The target is the bacterial large ribosomal subunit protein uL22.

Target sequence: MEVKAQAKYIRIAPRKTRLVVGLVRGRTVLEARKQLLVSPKLGAKAVIKVLDSAVANAQHNYKLDATALVVTKAYVDEGPKIKRFTPRAQGRATPIRHRMSHITIVVGPGMEPSPVEVKAAPKAKKPAAKKPAKAVKKTDA

Starting binder sequence: SDAMMDRLFDMIQRLIMRIFELIEKVKDRDRRAYEELRDLLDEVFALQEELFDIDPEDDKDYDRKLRRIGERLEEIRERIDEIERRQ

Predicted complex (target, then binder):
């Protein structure tokens, strides 16, 4: 069984977003999240949000253990562009809009989940403080 | 506060979807509404970018920033509602 989540209308160009999504494809959820957290790329936060949603959906709807989940598909579709006013009126410019991305992440259990090796304690809750959170304190505020 | 950030992202996504739907309704016949919706969309995208830049762990003004973004999104929603009523 596979569980997906999407985030739509993310104002990041699809080409840039696809580079970030490539960091997670085929990895376990935990490895994918680690890669995203250390990535300086613009779309990493958006992809983390989608990944976390897919994991939460899998845990909630199917009671799947996050430690056993793998990113089975991850892809980006181009979002819509702003349509011009038609009939075109004189004098009103329609600026070019930046491109948008729709991000889809699908997770599912690994086959023979070797990465699930599970060290695991169900990771989902463990990293209670993981919200990279503690990074907050690193800044000397 | 994580719940608040999630709610703001959901609201942003819903507002963007509404704006695109309304633009589709007015793009052939109501230039004024079209231009207002376009400007509102730009504001919503700017708020989305602000939200991605807030680090809940590192930003000491976190709660204030989220409230300001929420207030702006509510104002935008009200303006979208007004435009829709005129249609």
């Amino acid at each position: 069984m596979e569980v997906k989540a999407q985030a739509k209308y993310i104002r990041i160009a699809p080409r840039k977003t696809r580079l970030v999504v490539g960091l997670v494809r085929g990895r376990t959820v935990l490895e994918a999240r680690k890669q995203l957290l250390v990535s300086p790329k613009l779309g990493a936060k958006a992809v983390i949000k989608v990944l976390d949603s897919a994991v939460a959906n899998a845990q909630h709807n199917y009671k799947l253990d996050a430690t056993a989940l793998v990113v089975t598909k991850a892809y980006v579709d181009e979002g819509p562009k702003i349509k011009r006013f038609t009939p075109r009126a004189q004098g009103r410019a329609t600026p070019i809009r930046h491109r948008m991305s729709h991000i889809t992440i699908v997770v599912g259990p690994g086959m023979e989940p070797s990465p699930v090796e599970v060290k695991a304690a169900p990771k989902a809750k463990k990293p209670a403080a993981k919200k990279p959170a503690k990074a907050v304190k690193k800044t000397d505020a | 506060s994580d719940a608040m950030m999630d709610r703001l992202f959901d609201m942003i996504q819903r507002l963007i979807m509404r704006i695109f739907e309304l633009i589709e309704k007015v793009k052939d016949r109501d230039r004024r509404a079209y231009e207002e919706l376009r400007d509102l969309l730009d504001e919503v995208f700017a708020l989305q970018e602000e939200l991605f830049d807030i680090d809940p762990e590192d930003d000491k003004d976190y709660d204030r920033k989220l409230r300001r973004i929420g207030e702006r999104l509510e104002e935008i929603r009200e303006r979208i509602d007004e435009i829709e009523r005129r249609q």

All structures and binding effects described here are predicted by computation, and none has been measured.

The first design replaces Q with D at position 13, in the binder's first helix, and is predicted to impair binding severely. The original Q13 lies against target K8 and hydrogen bonds to its backbone. D is shorter and lacks the amide that lets Q donate a hydrogen bond, so it may be unable to keep that contact, although the variant cannot be placed reliably enough to tell. The starting binder remains the current lead.

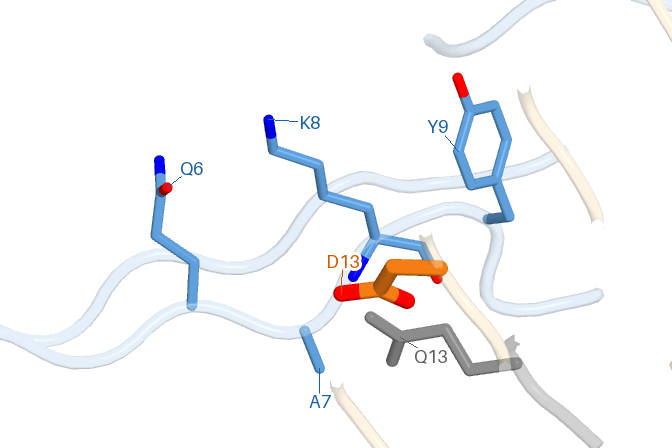
Q to D at position 13 beside target Q6, A7, K8 and Y9, with the old side chain gray, the new one orange and target residues blue. Each close-up shows one of several predicted models, with close polar atoms joined by dashes; only those that persist from model to model count as bonds in the text.

The second design pairs Q to D at position 13 with K to M at position 27, also in the first helix. Predicted binding is again greatly diminished. In the current lead, K27 rests against target K83 and shares a backbone hydrogen bond with target T86. Since D13 is very damaging alone, the result shows only that M27 does not rescue it.

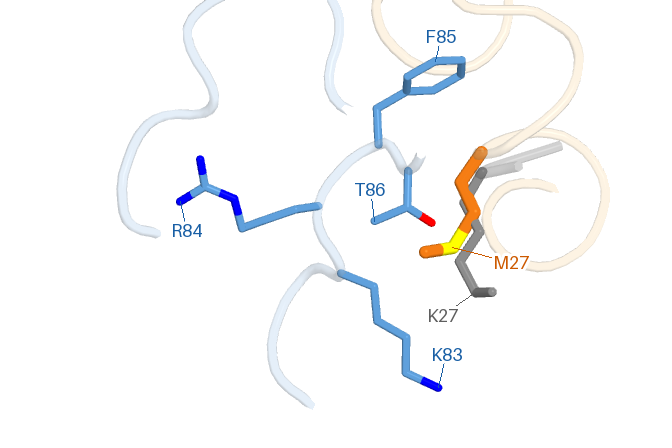
K to M at position 27, overlaid on the earlier pose, with target K83, R84, F85 and T86.

In the second helix, F to Y at position 45 and F to L at position 52 are together predicted to impair binding sharply. Binder F45 lies against target R11 and M100, while F52 covers target I10, K45 and A46. One replacement adds a polar hydroxyl and the other trades a flat ring for a smaller, branched group. Either could spoil the fit, and their effects cannot be separated.

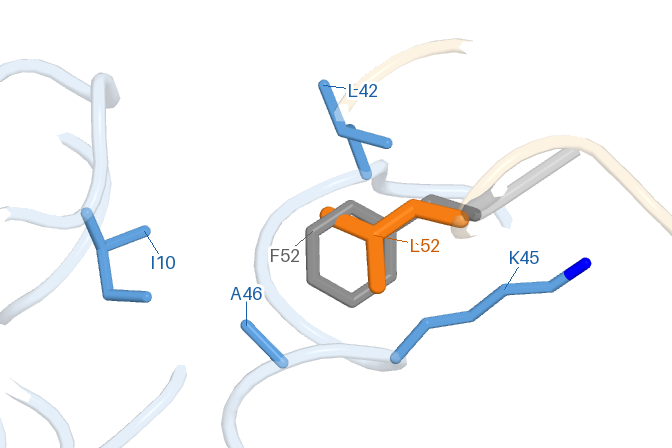
F to L at position 52, with target I10, L42, K45 and A46.

A single replacement, F to W at position 45, is predicted to diminish binding greatly. W is still aromatic, but its double ring is larger and carries a polar NH. No dependable arrangement of the complex emerges. A reasonable inference is that the surface formed by target R11 and M100 suits the size and shape of F, so aromatic character alone is not enough.

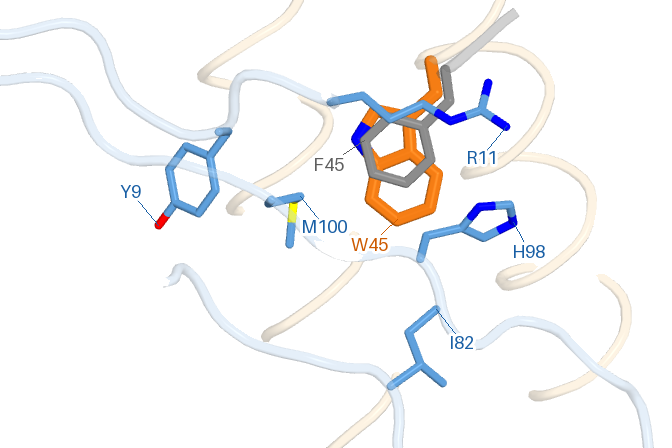
F to W at position 45, with target Y9, R11, I82, H98 and M100.

The next design changes D to M at position 30, in the loop between the first two helices, and is predicted to impair binding severely. Binder D30 only grazes target F85, so the contacts do not explain the loss. D often stabilizes turns and the starts of helices, and a hydrophobic replacement might disturb the binder's own shape.

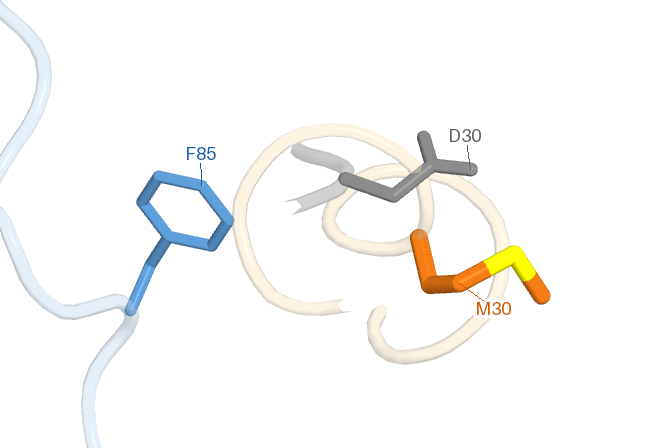
D to M at position 30, overlaid on the earlier pose, with target F85.

Changing D to E at position 42, in the second helix, is predicted to diminish binding. Binder D42 makes only glancing contact with target R97, whereas the longer E forms a salt bridge with target R11 and a hydrogen bond to target H98. Elsewhere, the backbone hydrogen bond between binder K27 and target T86 disappears. The new contacts may come at the expense of the wider fit, which is why an attractive local interaction has to be judged with the rest of the interface.

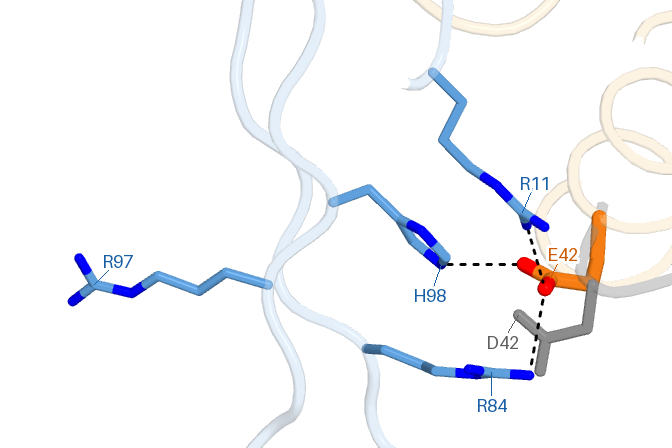
D to E at position 42, with target R11, R84, R97 and H98.

Two replacements in the second helix, R to K at position 31 and Q to V at position 48, are predicted to impair binding heavily. Binder R31 leans on target F85. Binder Q48 touches target I10 and hydrogen bonds to the backbone of target Y9 and R11. The side chain of V cannot make these bonds, which makes it a plausible cause, but K31 may also contribute.

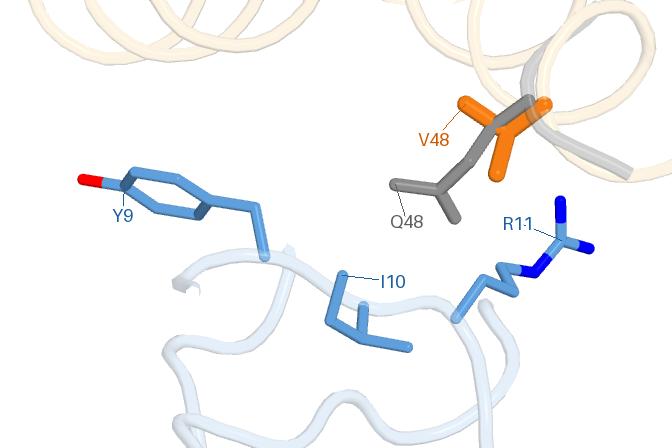
Q to V at position 48, overlaid on the earlier pose, with target Y9, I10 and R11.

Combining M to I at position 5 with F to W at position 52 greatly diminishes predicted binding. Binder M5, in the first helix, has no lasting contact with the target. W may be too bulky for the place F52 occupies against target I10, K45 and A46, though the branched I could also unsettle its helix. The starting binder is still the current lead.

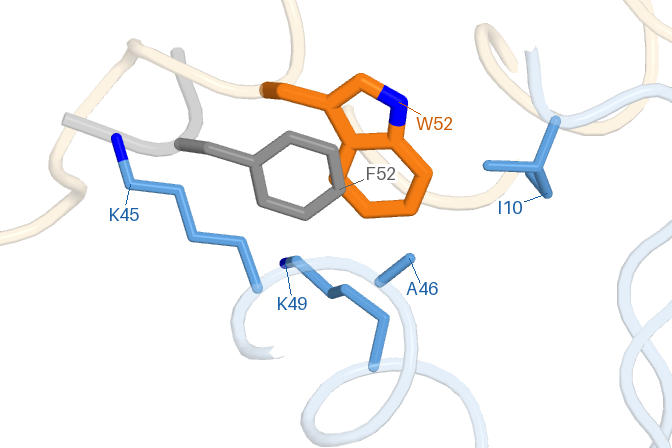
F to W at position 52, with target I10, K45, A46 and K49.

The next design changes I to V at position 16, in the first helix, and E to D at position 35, in the second. It is predicted to improve binding. Each replacement removes one carbon and keeps the side chain's chemical character. V16 rests against target Y9 just as I16 does, and neither acid at position 35 touches the target consistently. The contacts therefore leave the gain unexplained, and neither replacement can take the credit alone. Both are carried forward in the current lead.

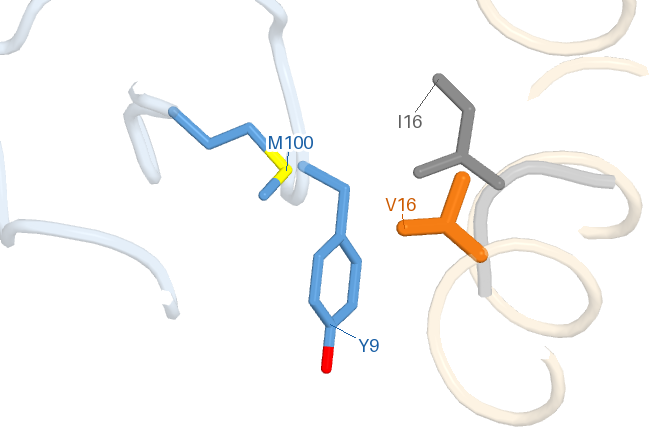
I to V at position 16, with target Y9 and M100.

On this background, R to K at position 29 together with F to H at position 52 is predicted to impair binding severely. Binder R29, in the loop, merely brushes target F85, and K preserves its charge. H keeps a ring at position 52, but a smaller and more polar one, which probably suits the nonpolar target I10 and A46 less well. Designs with L, W and H here all fare badly, although each also carries a second replacement.

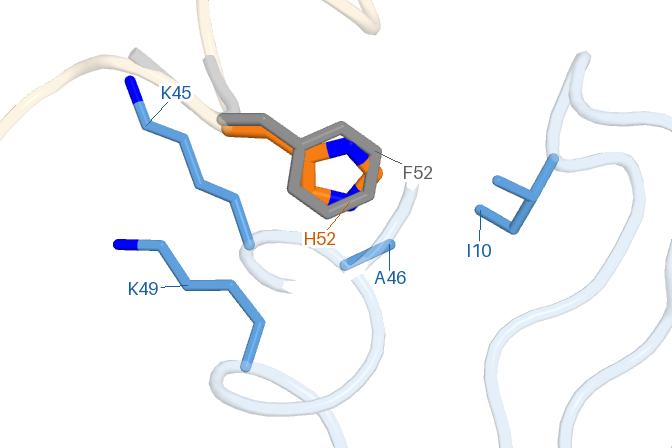
F to H at position 52, overlaid on the earlier pose, with target I10, K45, A46 and K49.

Changing Q to G at position 48 is predicted to diminish binding greatly. G removes the side chain that touches target I10 and bonds to the backbone on either side of it, and the binder no longer settles into a trustworthy position. With no accompanying replacement, this design supports the importance of Q48 directly. Part of the cost may also come from the flexibility of G, which tends to weaken helices.

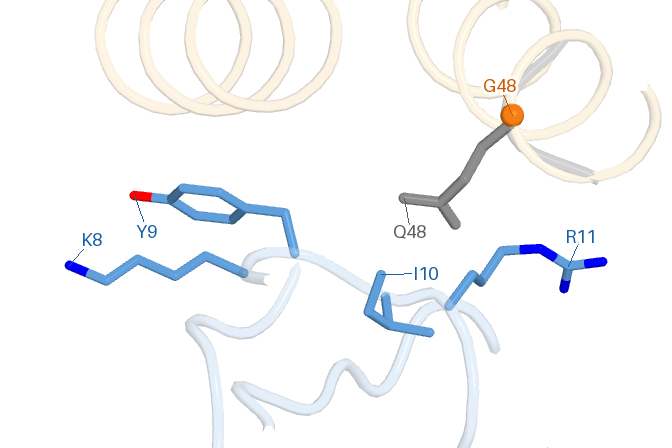
Q to G at position 48, overlaid on the earlier pose, with target K8, Y9, I10 and R11.

Changing R to Q at position 38, in the second helix, is predicted to boost binding. Binder R38 lies against target I82 in the current lead, and in the starting design it sits near the similarly charged target R97. The neutral Q hydrogen bonds to target R97 and the backbone of target K83, and rests against target R84. Removing a positive charge probably helps the helix settle on this basic surface.

The binder also shifts as a whole. Its R31 moves from target F85 to P87, its F20 gains contact with target Y9, and its D35 gains a backbone hydrogen bond to target R84, while its K27 lets go of target K83 and T86. The benefit may thus be spread over several positions. Q38 joins V16 and D35 in the current lead.

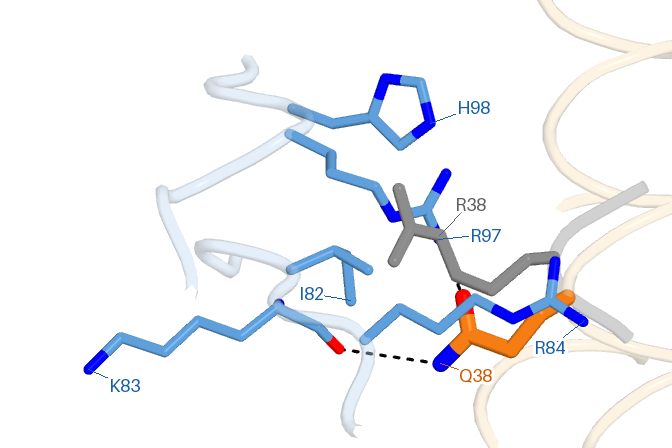
R to Q at position 38, with target I82, K83, R84, R97 and H98.

The replacement of D to E at position 42 now recurs alongside Q38, and it is predicted to impair binding. In the shifted complex, D42 forms a salt bridge with target R97 and a hydrogen bond to target H98. E exchanges these for a salt bridge with target R84. The hydrogen bonds from binder D35 to target R84 and from binder Q38 to target R97 are lost too. Since E has the same charge and falls short on both backgrounds, its extra length is the likely difficulty.

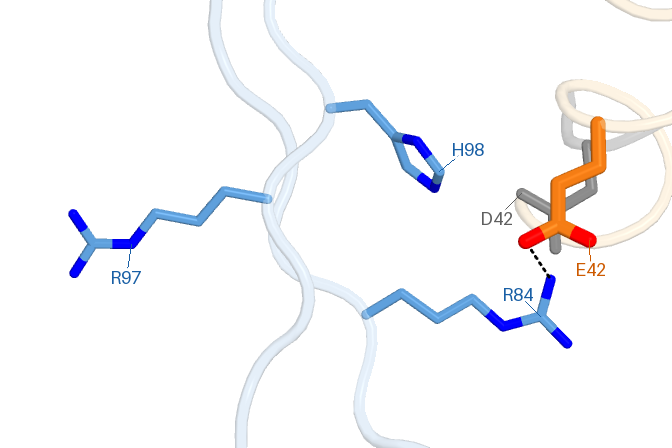
D to E at position 42, with target R84, R97 and H98.

A design with D to R at position 39, in the second helix, is predicted to diminish binding. Binder D39 forms a salt bridge with target R84, whereas R39 finds no stable partner. Binder Q38 switches a hydrogen bond from target R97 to R84, and binder D35 loses its backbone bond to target R84. Reversing the charge probably costs a useful attraction and may add repulsion from this basic region, so D39 stays.

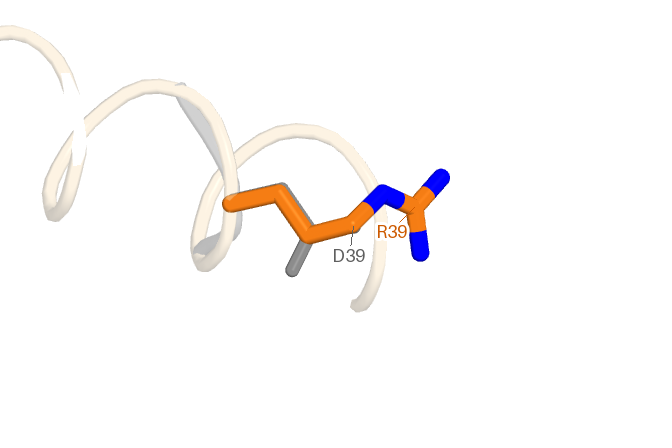
D to R at position 39, with the old binder overlaid on the new pose and no target residue near enough to draw.

In the first helix, F to I at position 20 is predicted to improve binding. I20 touches the same target residues as F20, namely Y9, P80, I82 and M100. The smaller, branched side chain may fit this hydrophobic patch more comfortably, but the contacts do not establish why. The hydrogen bond from binder Q38 to target R97 is lost here as well, which suggests that it is dispensable and does not by itself explain the two preceding setbacks. I20 is kept in the current lead.

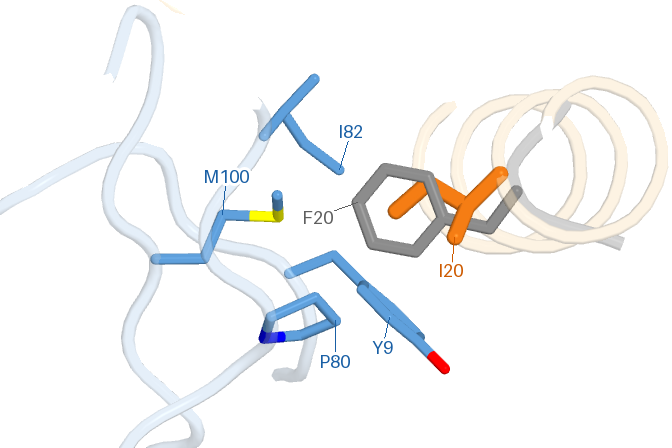
F to I at position 20, with target Y9, P80, I82 and M100.

One helical turn away, V to K at position 16 is predicted to impair binding severely. V16 offers a compact nonpolar surface to target Y9. K is long and charged, and would probably be costly to bury there, especially near the positive target K8. The variant has no reliable placement in which to check this explanation, and V16 is retained.

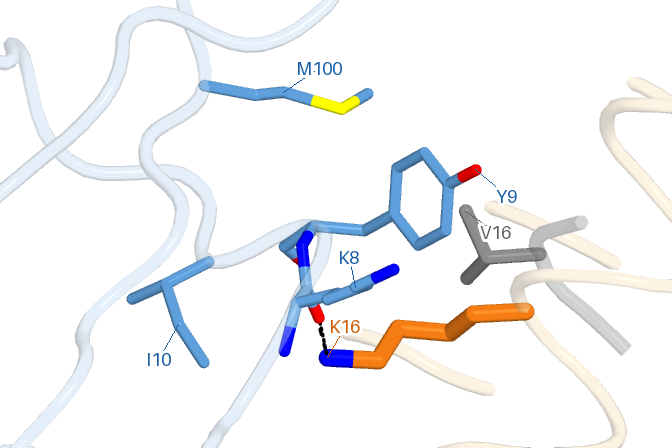
V to K at position 16, with target K8, Y9, I10 and M100.

The best design overall carries I to V at position 16, F to I at position 20, E to D at position 35 and R to Q at position 38. Together, these replacements are predicted to improve binding greatly over the starting binder.

Final binder sequence: SDAMMDRLFDMIQRLVMRIIELIEKVKDRDRRAYDELQDLLDEVFALQEELFDIDPEDDKDYDRKLRRIGERLEEIRERIDEIERRQ

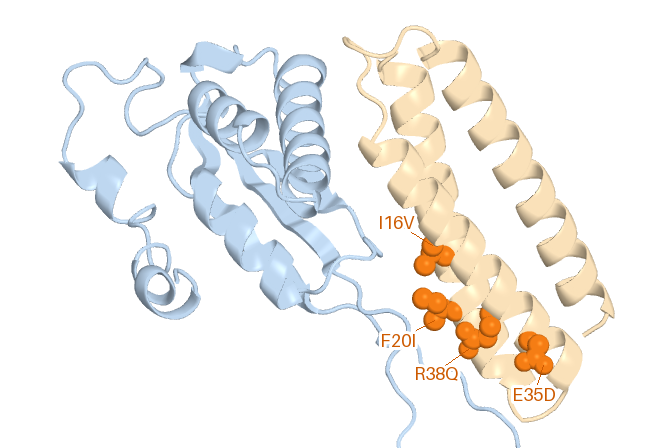
The whole final complex, with the target pale blue, the binder pale orange and the side chains that differ from the start as orange spheres.

Against this target, the predictions favor two helices presenting closely fitted nonpolar side chains. Binder V16 and M17 meet target Y9, and I20 covers the patch formed by target Y9, P80, I82 and M100. F is favored at position 45, against target R11, H98 and M100, and probably at position 52, against target I10, K45 and A46. Around these contacts, Q at positions 13, 38 and 48 supplies neutral amides that hydrogen bond to the target's backbone.

The target's basic side chains are best met by short acids. Binder D35 and D39 pair with target R84, and binder D42 with target R97. Binder D6 and D53 pair with target K49 and K45, respectively, although neither position is varied. The predictions argue against positive charge at binder positions 16, 38 and 39, the longer E at 42, the bulkier W at 45, the loss of Q at 13 or 48, and M in place of the loop's D30.